# Nanobody substitutions against a CENP-V/GFA domain protein

The covered surface was a patch of strands and loops beside a short helix, mixing hydrophobic and charged side chains. It belonged to a CENP-V/GFA domain-containing protein from Herpotrichiellaceae, and the binder was a 125-residue nanobody. Every structure and binding outcome here came from prediction, not measurement.

Target sequence: MEGECLCKAVKVKVNDDNLFGTQRRGHLCHCANCRKVAGGIFGANLTIEEEKVEFPNGKGNIKMYSDPETLSGTPVQRYFCQTCGVPIMSITPLYKGKIILKLGIYPKLPVPEWESFASQRQAWEKPLDGAIQYKTKHNPISTFTWNTHLILSPLSSPRPTTSSASTTIHSLTIDPTGLVVL

Starting nanobody: QVQLQESGGGLVQAGGSLRLSCAASGHTSKISTMGWFRQAPGKEREFVGAIILKFDITSYADSVKDRFTISRDNAKNTVYLEMNNLKPEDTAVYYCAAALRISGGGRLPEEYDYWGQGTQVTVSS

Folding the sequences together gives this model.
């Protein structure tokens, strides 16, 4: 897939055949810094191997801001078009050998796998159906998944259920530890 | 495996200029990032600047911004640090480093897999 910044000076090509299949790819981040960068209610991101990313045009038009203060505690290098200000990508030691692409420049986005910093979602937002919900950062080494993500996904059936009312309270509520977010 | 060799250090008057070179040899096609670091006596090694080779994106420490420039010659597998308007505070051993994978934008020493021996830069008042 290919994307371009607002002024079209920067073009980005993503060489991956598995973006739009049956699998989910990419993630949403609700932290304050991601909202500031995106100019929106979340950042839409694709963390991908550096070998799969090319700049057919305009890499000389990319400028960097080194962001020392993040909720993860790790500095983030934020890259943007110096002409129009559109975010292009981020690089962080948390994802060695990978680039975090900012998906707002692409005409079509893959279906996200998870949402990070879901605790910072606005009160009027709803979780994305079928996405794993992390209260704070996604940690690929930690195997604990405190989210109740599976309770909102229909199985293979497209049948909506209006009986959402009723009996899965312990699956939909904040448990005593505060780990569950919908 | 990669080997790095710095050159171009020396003694220079304040306000002067120097150009450091870092020649890479070995498996250079796998290098993702080249960085420059410096260490003054009794101080920790500090970031000076880096270039992400695939993207041709440079970044610099605030203390050297607008005075130092990183450039490269791909035909010679060489990266340069052009240092202008040198100050006594720039006196240090300068190290070249290479990373095989992108991590942290090249700003952290822990990102780098290979290091040169260092070259002394001395700026006299």
């Amino acid at each position: 897939m290919e994307g371009e910044c607002l002024c079209k000076a920067v073009k980005v090509k993503v060489n991956d055949d598995n973006l739009f299949g049956t699998q989910r790819r990419g993630h949403l981040c609700h932290c304050a810094n991601c909202r500031k960068v995106a100019g929106g209610i979340f950042g839409a991101n694709l963390t991908i191997e550096e070998e799969k990313v090319e700049f057919p045009n305009g890499k000389g038009n990319i400028k960097m801001y080194s962001d020392p203060e993040t909720l993860s505690g790790t500095p983030v290098q934020r890259y943007f078009c110096q002409t129009c200000g559109v975010p292009i990508m981020s690089i962080t030691p948390l994802y060695k050998g990978k680039i975090i692409l900012k998906l707002g420049i692409y005409p079509k986005l893959p279906v996200p796998e998870w949402e990070s910093f879901a605790s910072q979602r606005q009160a009027w937002e709803k979780p994305l159906d079928g996405a794993i919900q992390y209260k704070t950062k996604h940690n690929p080494i930690s195997t604990f998944t405190w989210n109740t993500h599976l309770i909102l996904s229909p199985l293979s059936s497209p049948r909506p259920t209006t009986s959402s009312a009723s009996t899965t309270i312990h699956s939909l509520t904040i448990d005593p530890t505060g780990l569950v977010v919908l | 495996q990669v080997q790095l060799q710095e050159s171009g250090g020396g003694l220079v008057q304040a306000g002067g200029s120097l150009r450091l070179s870092c020649a890479a040899s070995g498996h250079t096609s796998k290098i993702s990032t080249m960085g420059w670091f410096r260490q003054a006596p009794g101080k920790e090694r500090e970031f000076v600047g880096a270039i992400i080779l695939k993207f041709d994106i440079t970044s610099y420490a605030d203390s050297v911004k607008d005075r130092f420039t990183i450039s490269r010659d791909n035909a010679k597998n060489t990266v340069y640090l052009e240092m202008n308007n040198l100050k006594p505070e720039d006196t240090a051993v300068y190290y070249c480093a290479a990373a095989l994978r992108i991590s942290g934008g090249g700003r952290l020493p822990e990102e780098y897999d290979y290091w040169g021996q260092g070259t002394q830069v001395t700026v006299s008042s």

Residues are numbered sequentially along each chain, not by an antibody scheme. All substitutions were in the binder. Each mutant was built on the current lead, initially the starting nanobody, and replaced it only if predicted to be better.

## L100I + S103L

Introducing L100I + S103L gave much looser predicted binding. In CDR3, L100 had only grazed target E50, while S103 lay against target K96. The mutant could not be placed reliably. Leucine may have been too bulky at 103, but the two substitutions were not separated.

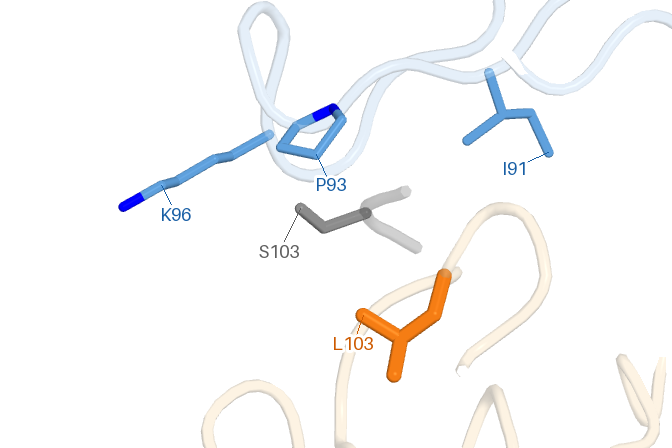
S103L near target I91, P93 and K96, with the old side chain in gray, the new one in orange and target residues in blue. The close-ups each come from a single predicted structure, whose polar contacts are dashed; the text goes by what most predictions agree on, which may be fewer bonds.

## I102S + G104N

With I102S + G104N, the modelled hold on the target loosened sharply. I102 had rested on target E50 and I91, its backbone hydrogen-bonded to target E50 and G97, while G104 skimmed the surface nearby. No dependable complex emerged. Serine probably gave up useful hydrophobic packing, though asparagine may have contributed.

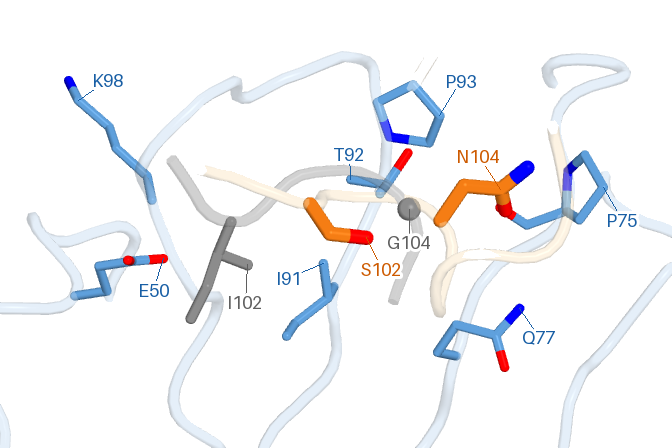
I102S + G104N among target E50, Q77, I91 and P93.

## K54Q + F55Q

K54Q + F55Q appeared highly unfavorable to predicted binding. In CDR2, K54 had hydrogen-bonded to the backbone of target E50 and V53, and binder F55 had nestled against the target's F55, M89 and I99. The mutant found no convincing position, plausibly because glutamine replaced neither the charge nor the aromatic ring.

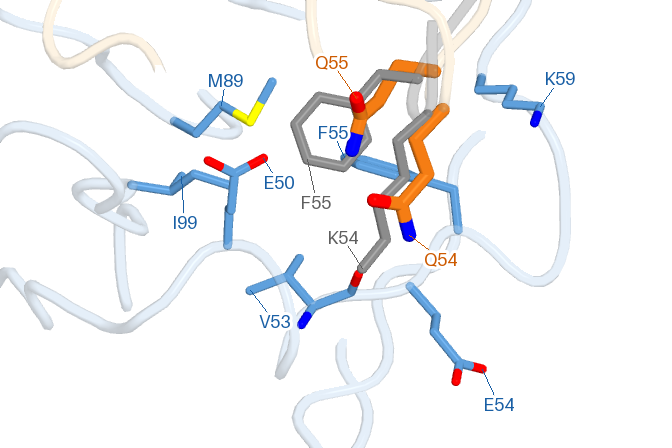
K54Q + F55Q laid onto the earlier pose, near target E50, V53, F55, M89 and I99.

## G104D + R107I

The computed effect of G104D + R107I was about neutral, so neither was kept. D104 settled against target P93, and I107 touched target M64 and Q77 where arginine had touched S66 and Q77. Some packing appeared elsewhere, while binder K54 lost a backbone hydrogen bond to target K59. Gains and losses may have cancelled.

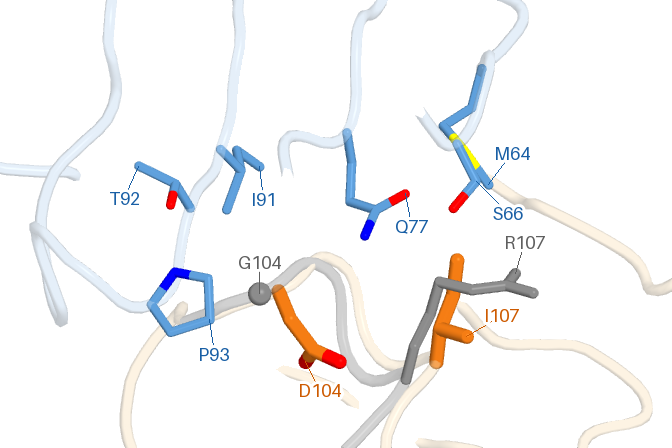
G104D + R107I with target M64, S66, Q77 and P93.

## I57Y + L102 in place of isoleucine (I102L)

For I57Y + I102L, predicted binding strength grew, and this mutant became the current lead. Y57 kept isoleucine's contacts with target I62 and Y79 and extended to K63 and M64. L102 preserved the backbone hydrogen bonds and added target I99, which binder F55 relinquished. Broader coverage of the hydrophobic surface was a plausible reason, though neither substitution could be credited alone.

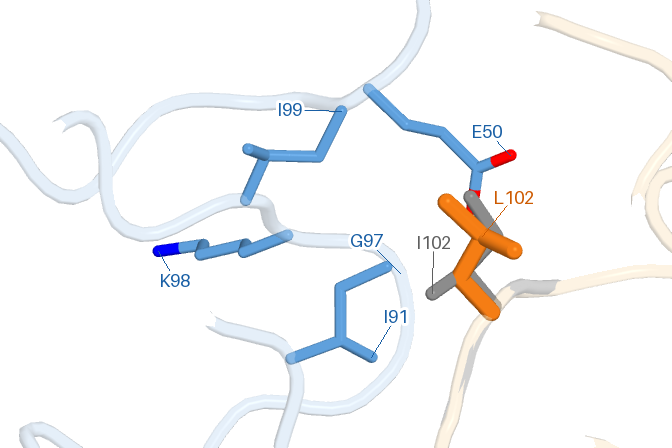
I102L beside target E50, I91, G97 and I99.

## R101V + L102I

Introducing R101V + L102I gave looser predicted binding. R101 had lain along target K96 and G97, whereas valine only brushed target E50 and G97. I102 retained the backbone hydrogen bonds but lost target I99. Lost packing apparently outweighed any relief from moving a positive charge away from K96.

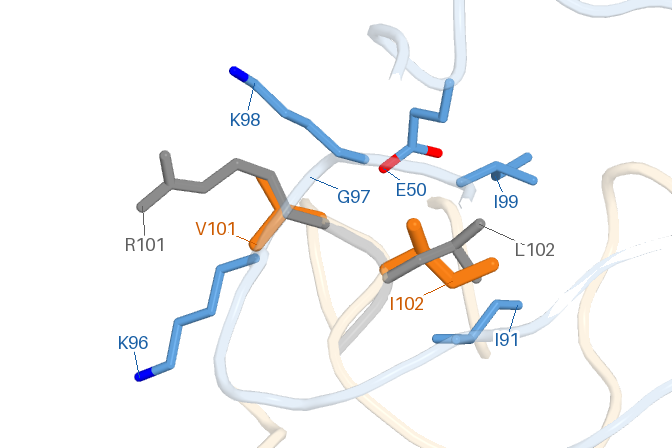
R101V + L102I near target E50, K96, G97 and I99.

## F55P + L102Y

With F55P + L102Y, the computed hold weakened greatly, and the binding geometry became uncertain. Binder F55 had filled a patch including the target's F55, I62, Y79, M89 and I91, with L102 also touching I91. Proline likely emptied that patch and constrained CDR2, while tyrosine may have crowded the neighboring site.

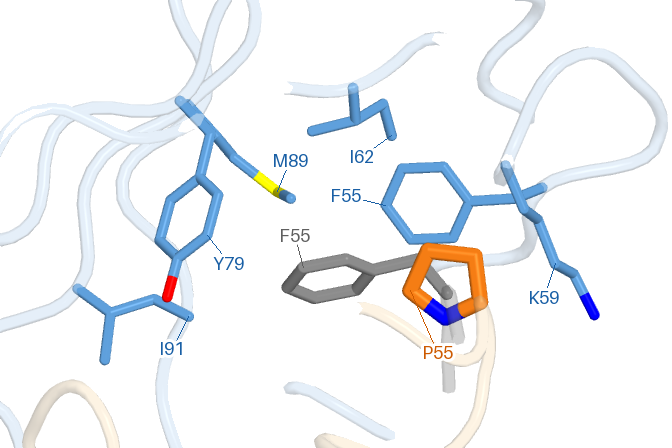
F55P laid onto the earlier pose, facing target F55, I62, Y79, M89 and I91.

## R101K + L102M + G105L

R101K + L102M + G105L seemed strongly unfavorable to modelled binding, leaving no trustworthy arrangement. Lysine preserved the charge beside target K96, and methionine stayed hydrophobic beside target I91. The most drastic change was at G105, which had skimmed target Q77 and Y79 and may have lacked room for leucine.

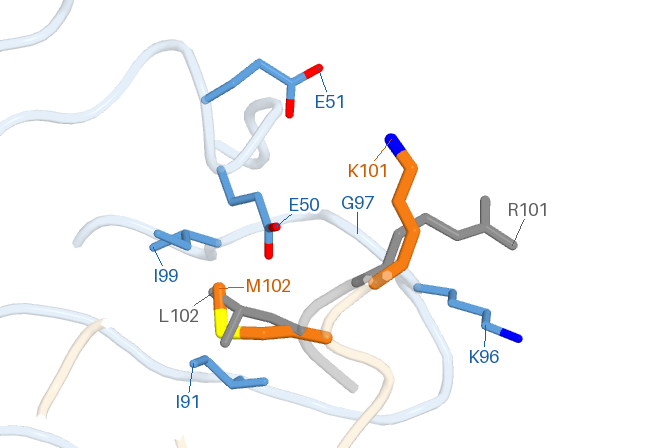
R101K + L102M near target E50, I91, K96 and I99.

## D56Y + R101K

The predicted effect of D56Y + R101K was favorable, and both entered the current lead. Y56 lay against target K59, as aspartate had. K101 kept arginine's packing on target K96 and G97 without the close approach of like charges, and a similar encounter between binder R72 and target K59 disappeared. Reduced repulsion may have helped, despite some lost packing at binder F55 and Y57. Lysine alone was thus unlikely to explain the preceding mutant's result.

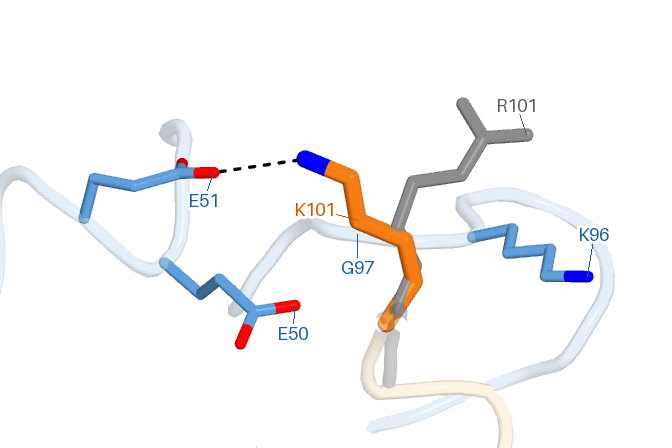
R101K beside target K96 and G97.

## Y57D + G104Q

For Y57D + G104Q, expected binding strength shrank severely, with no credible docking. Y57 had covered target K63, M64 and Y79, a surface that a short, charged aspartate probably suited poorly. Glutamine also added bulk where G104 had lightly met target Q77, Y79 and I91.

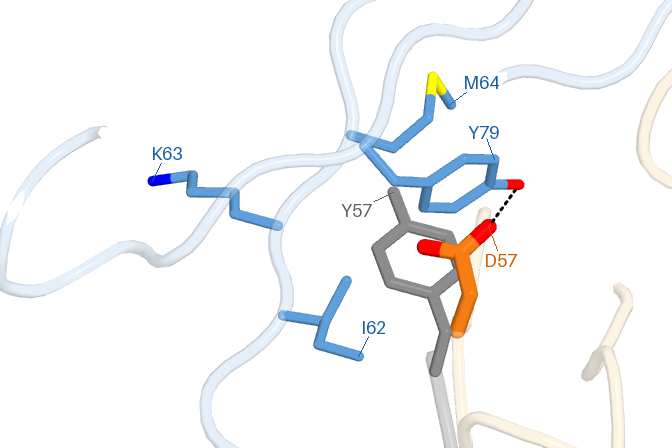
Y57D with target I62, K63, M64 and Y79.

## Y57S + K101P + L102S

Introducing Y57S + K101P + L102S gave far looser predicted binding and no reliable placement. The mutant lost the ring on target M64 and Y79, the long chain along target K96, and the leucine on target I91 and I99. Both CDR2 and CDR3 were probably left with too little grip.

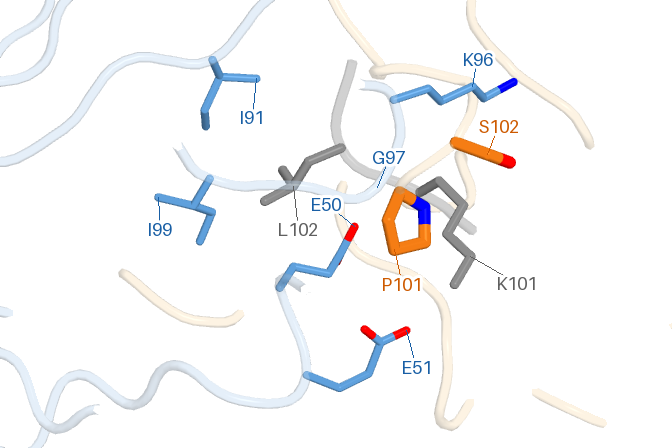
K101P + L102S laid onto the earlier pose, near target E50, I91, K96 and I99.

## L100K + G104R + G105I

With L100K + G104R + G105I, the modelled hold loosened drastically, and the complex was poorly defined. The original residues had made only glancing contact, L100 with target E50 and the glycines around target Q77 and Y79. Large side chains may have obstructed a turn that relied on glycine's compactness and flexibility.

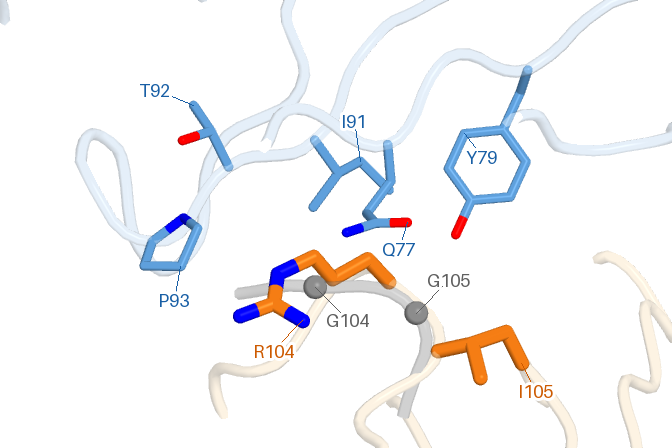
G104R + G105I laid onto the earlier pose, near target Q77, Y79, I91 and P93.

## Y56L + G104N

Y56L + G104N appeared unfavorable to predicted binding. L56 still touched target K59, N104 gained a hydrogen bond to target Q77 and packing on P93, and binder F55 formed a backbone hydrogen bond with target G60. These contacts did not explain the decline. They did show that N104 could be accommodated, pointing to serine as the larger problem in I102S + G104N.

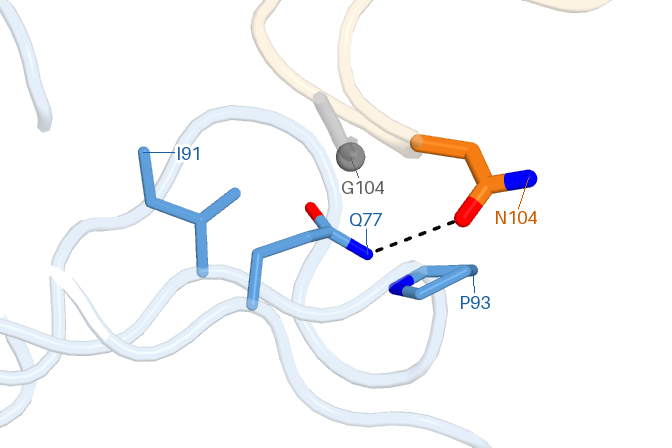
G104N beside target Q77, I91 and P93.

## Y56D + K101P + L102S

The computed effect of Y56D + K101P + L102S was heavily detrimental, with no settled binding mode. Aspartate at 56 had been compatible with packing on target K59 in earlier leads. Suspicion therefore fell on the recurring CDR3 pair, which removed side chains lying against target K96, I91 and I99, this time with Y57 intact.

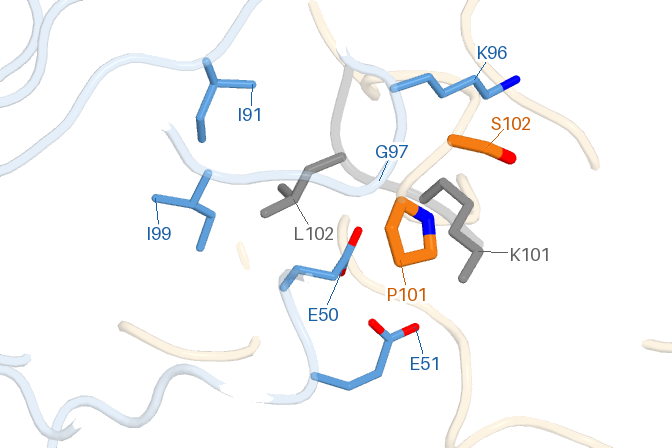
K101P + L102S laid onto the earlier pose, beside target E50, I91, K96 and G97.

## F55W + L102I

For F55W + L102I, predicted binding strength fell steeply, and the nanobody could not be positioned with confidence. Isoleucine at 102 had supported a defined complex before, making tryptophan the likelier cause. Its larger ring may not have fitted among the target's F55, I62, Y79, M89 and I91.

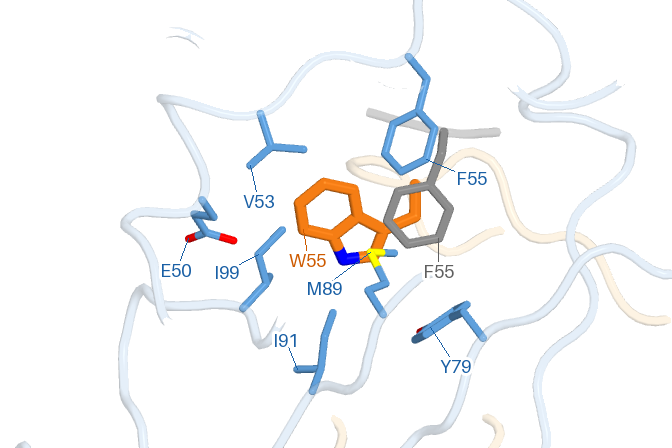
F55W among target F55, Y79, M89 and I91.

## K30R + T33V + S59M

Introducing K30R + T33V + S59M gave tighter predicted binding, and all three joined the current lead. None of these CDR1 and CDR2 positions touched the target steadily, before or after. However, binder S32 regained its starting hydrogen bond to target E50, and the backbone of S103 bonded to that of target T92. The substitutions may have acted indirectly by adjusting the loops.

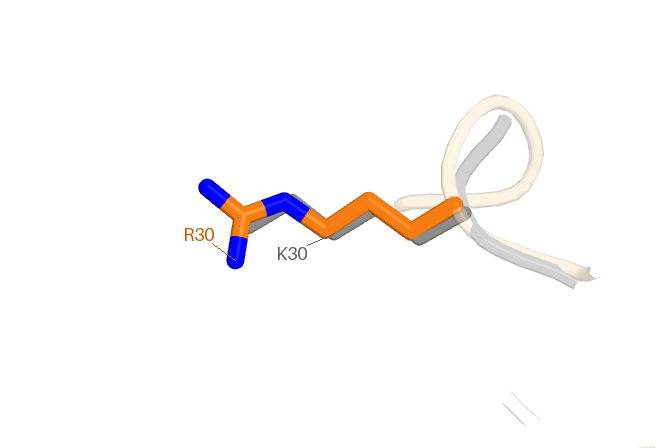
K30R, with no target residue close enough to be drawn.

## The resulting design

The best design carried K30R + T33V + D56Y + I57Y + S59M + R101K + I102L. It was predicted to bind far better than the starting nanobody, although its modelled interface was only moderately confident.

Final nanobody: QVQLQESGGGLVQAGGSLRLSCAASGHTSRISVMGWFRQAPGKEREFVGAIILKFYYTMYADSVKDRFTISRDNAKNTVYLEMNNLKPEDTAVYYCAAALKLSGGGRLPEEYDYWGQGTQVTVSS

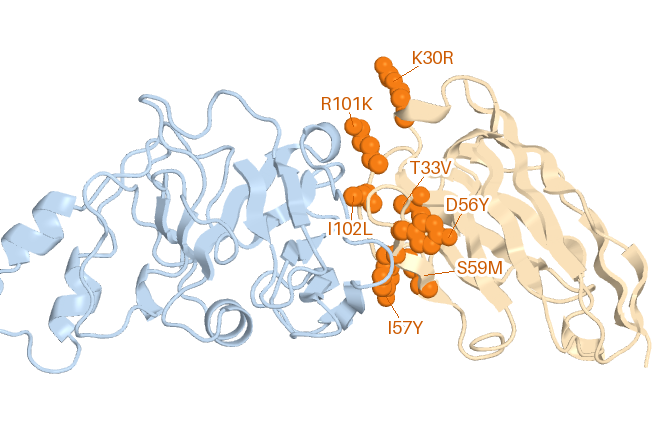
The whole final complex, with the target in pale blue, the binder in pale orange and side chains that differ from the start as orange spheres.

## What this target wants from a binder

The predictions favored a closely fitted hydrophobic center: phenylalanine at binder 55 on the target's F55, I62, Y79, M89 and I91, leucine at 102 reaching target I91 and I99, and tyrosine at 57 spanning target I62 to M64 and Y79. Around it, they favored binder Y56 against target K59 and K101 along target K96. Hydrogen bonds secured the rim, from binder S32 to target E50, from K54 to the backbone of target E50 and V53, and from the backbone at 102 and 103 to target E50, G97 and T92.

The predictions disfavored mutants that replaced binder F55, put small polar residues at 57 or 102, put valine or proline at 101, or added bulk at 103 to 105, although aspartate at 104 was tolerated alongside R107I. Because substitutions always came in groups, these single-position preferences remain inferences.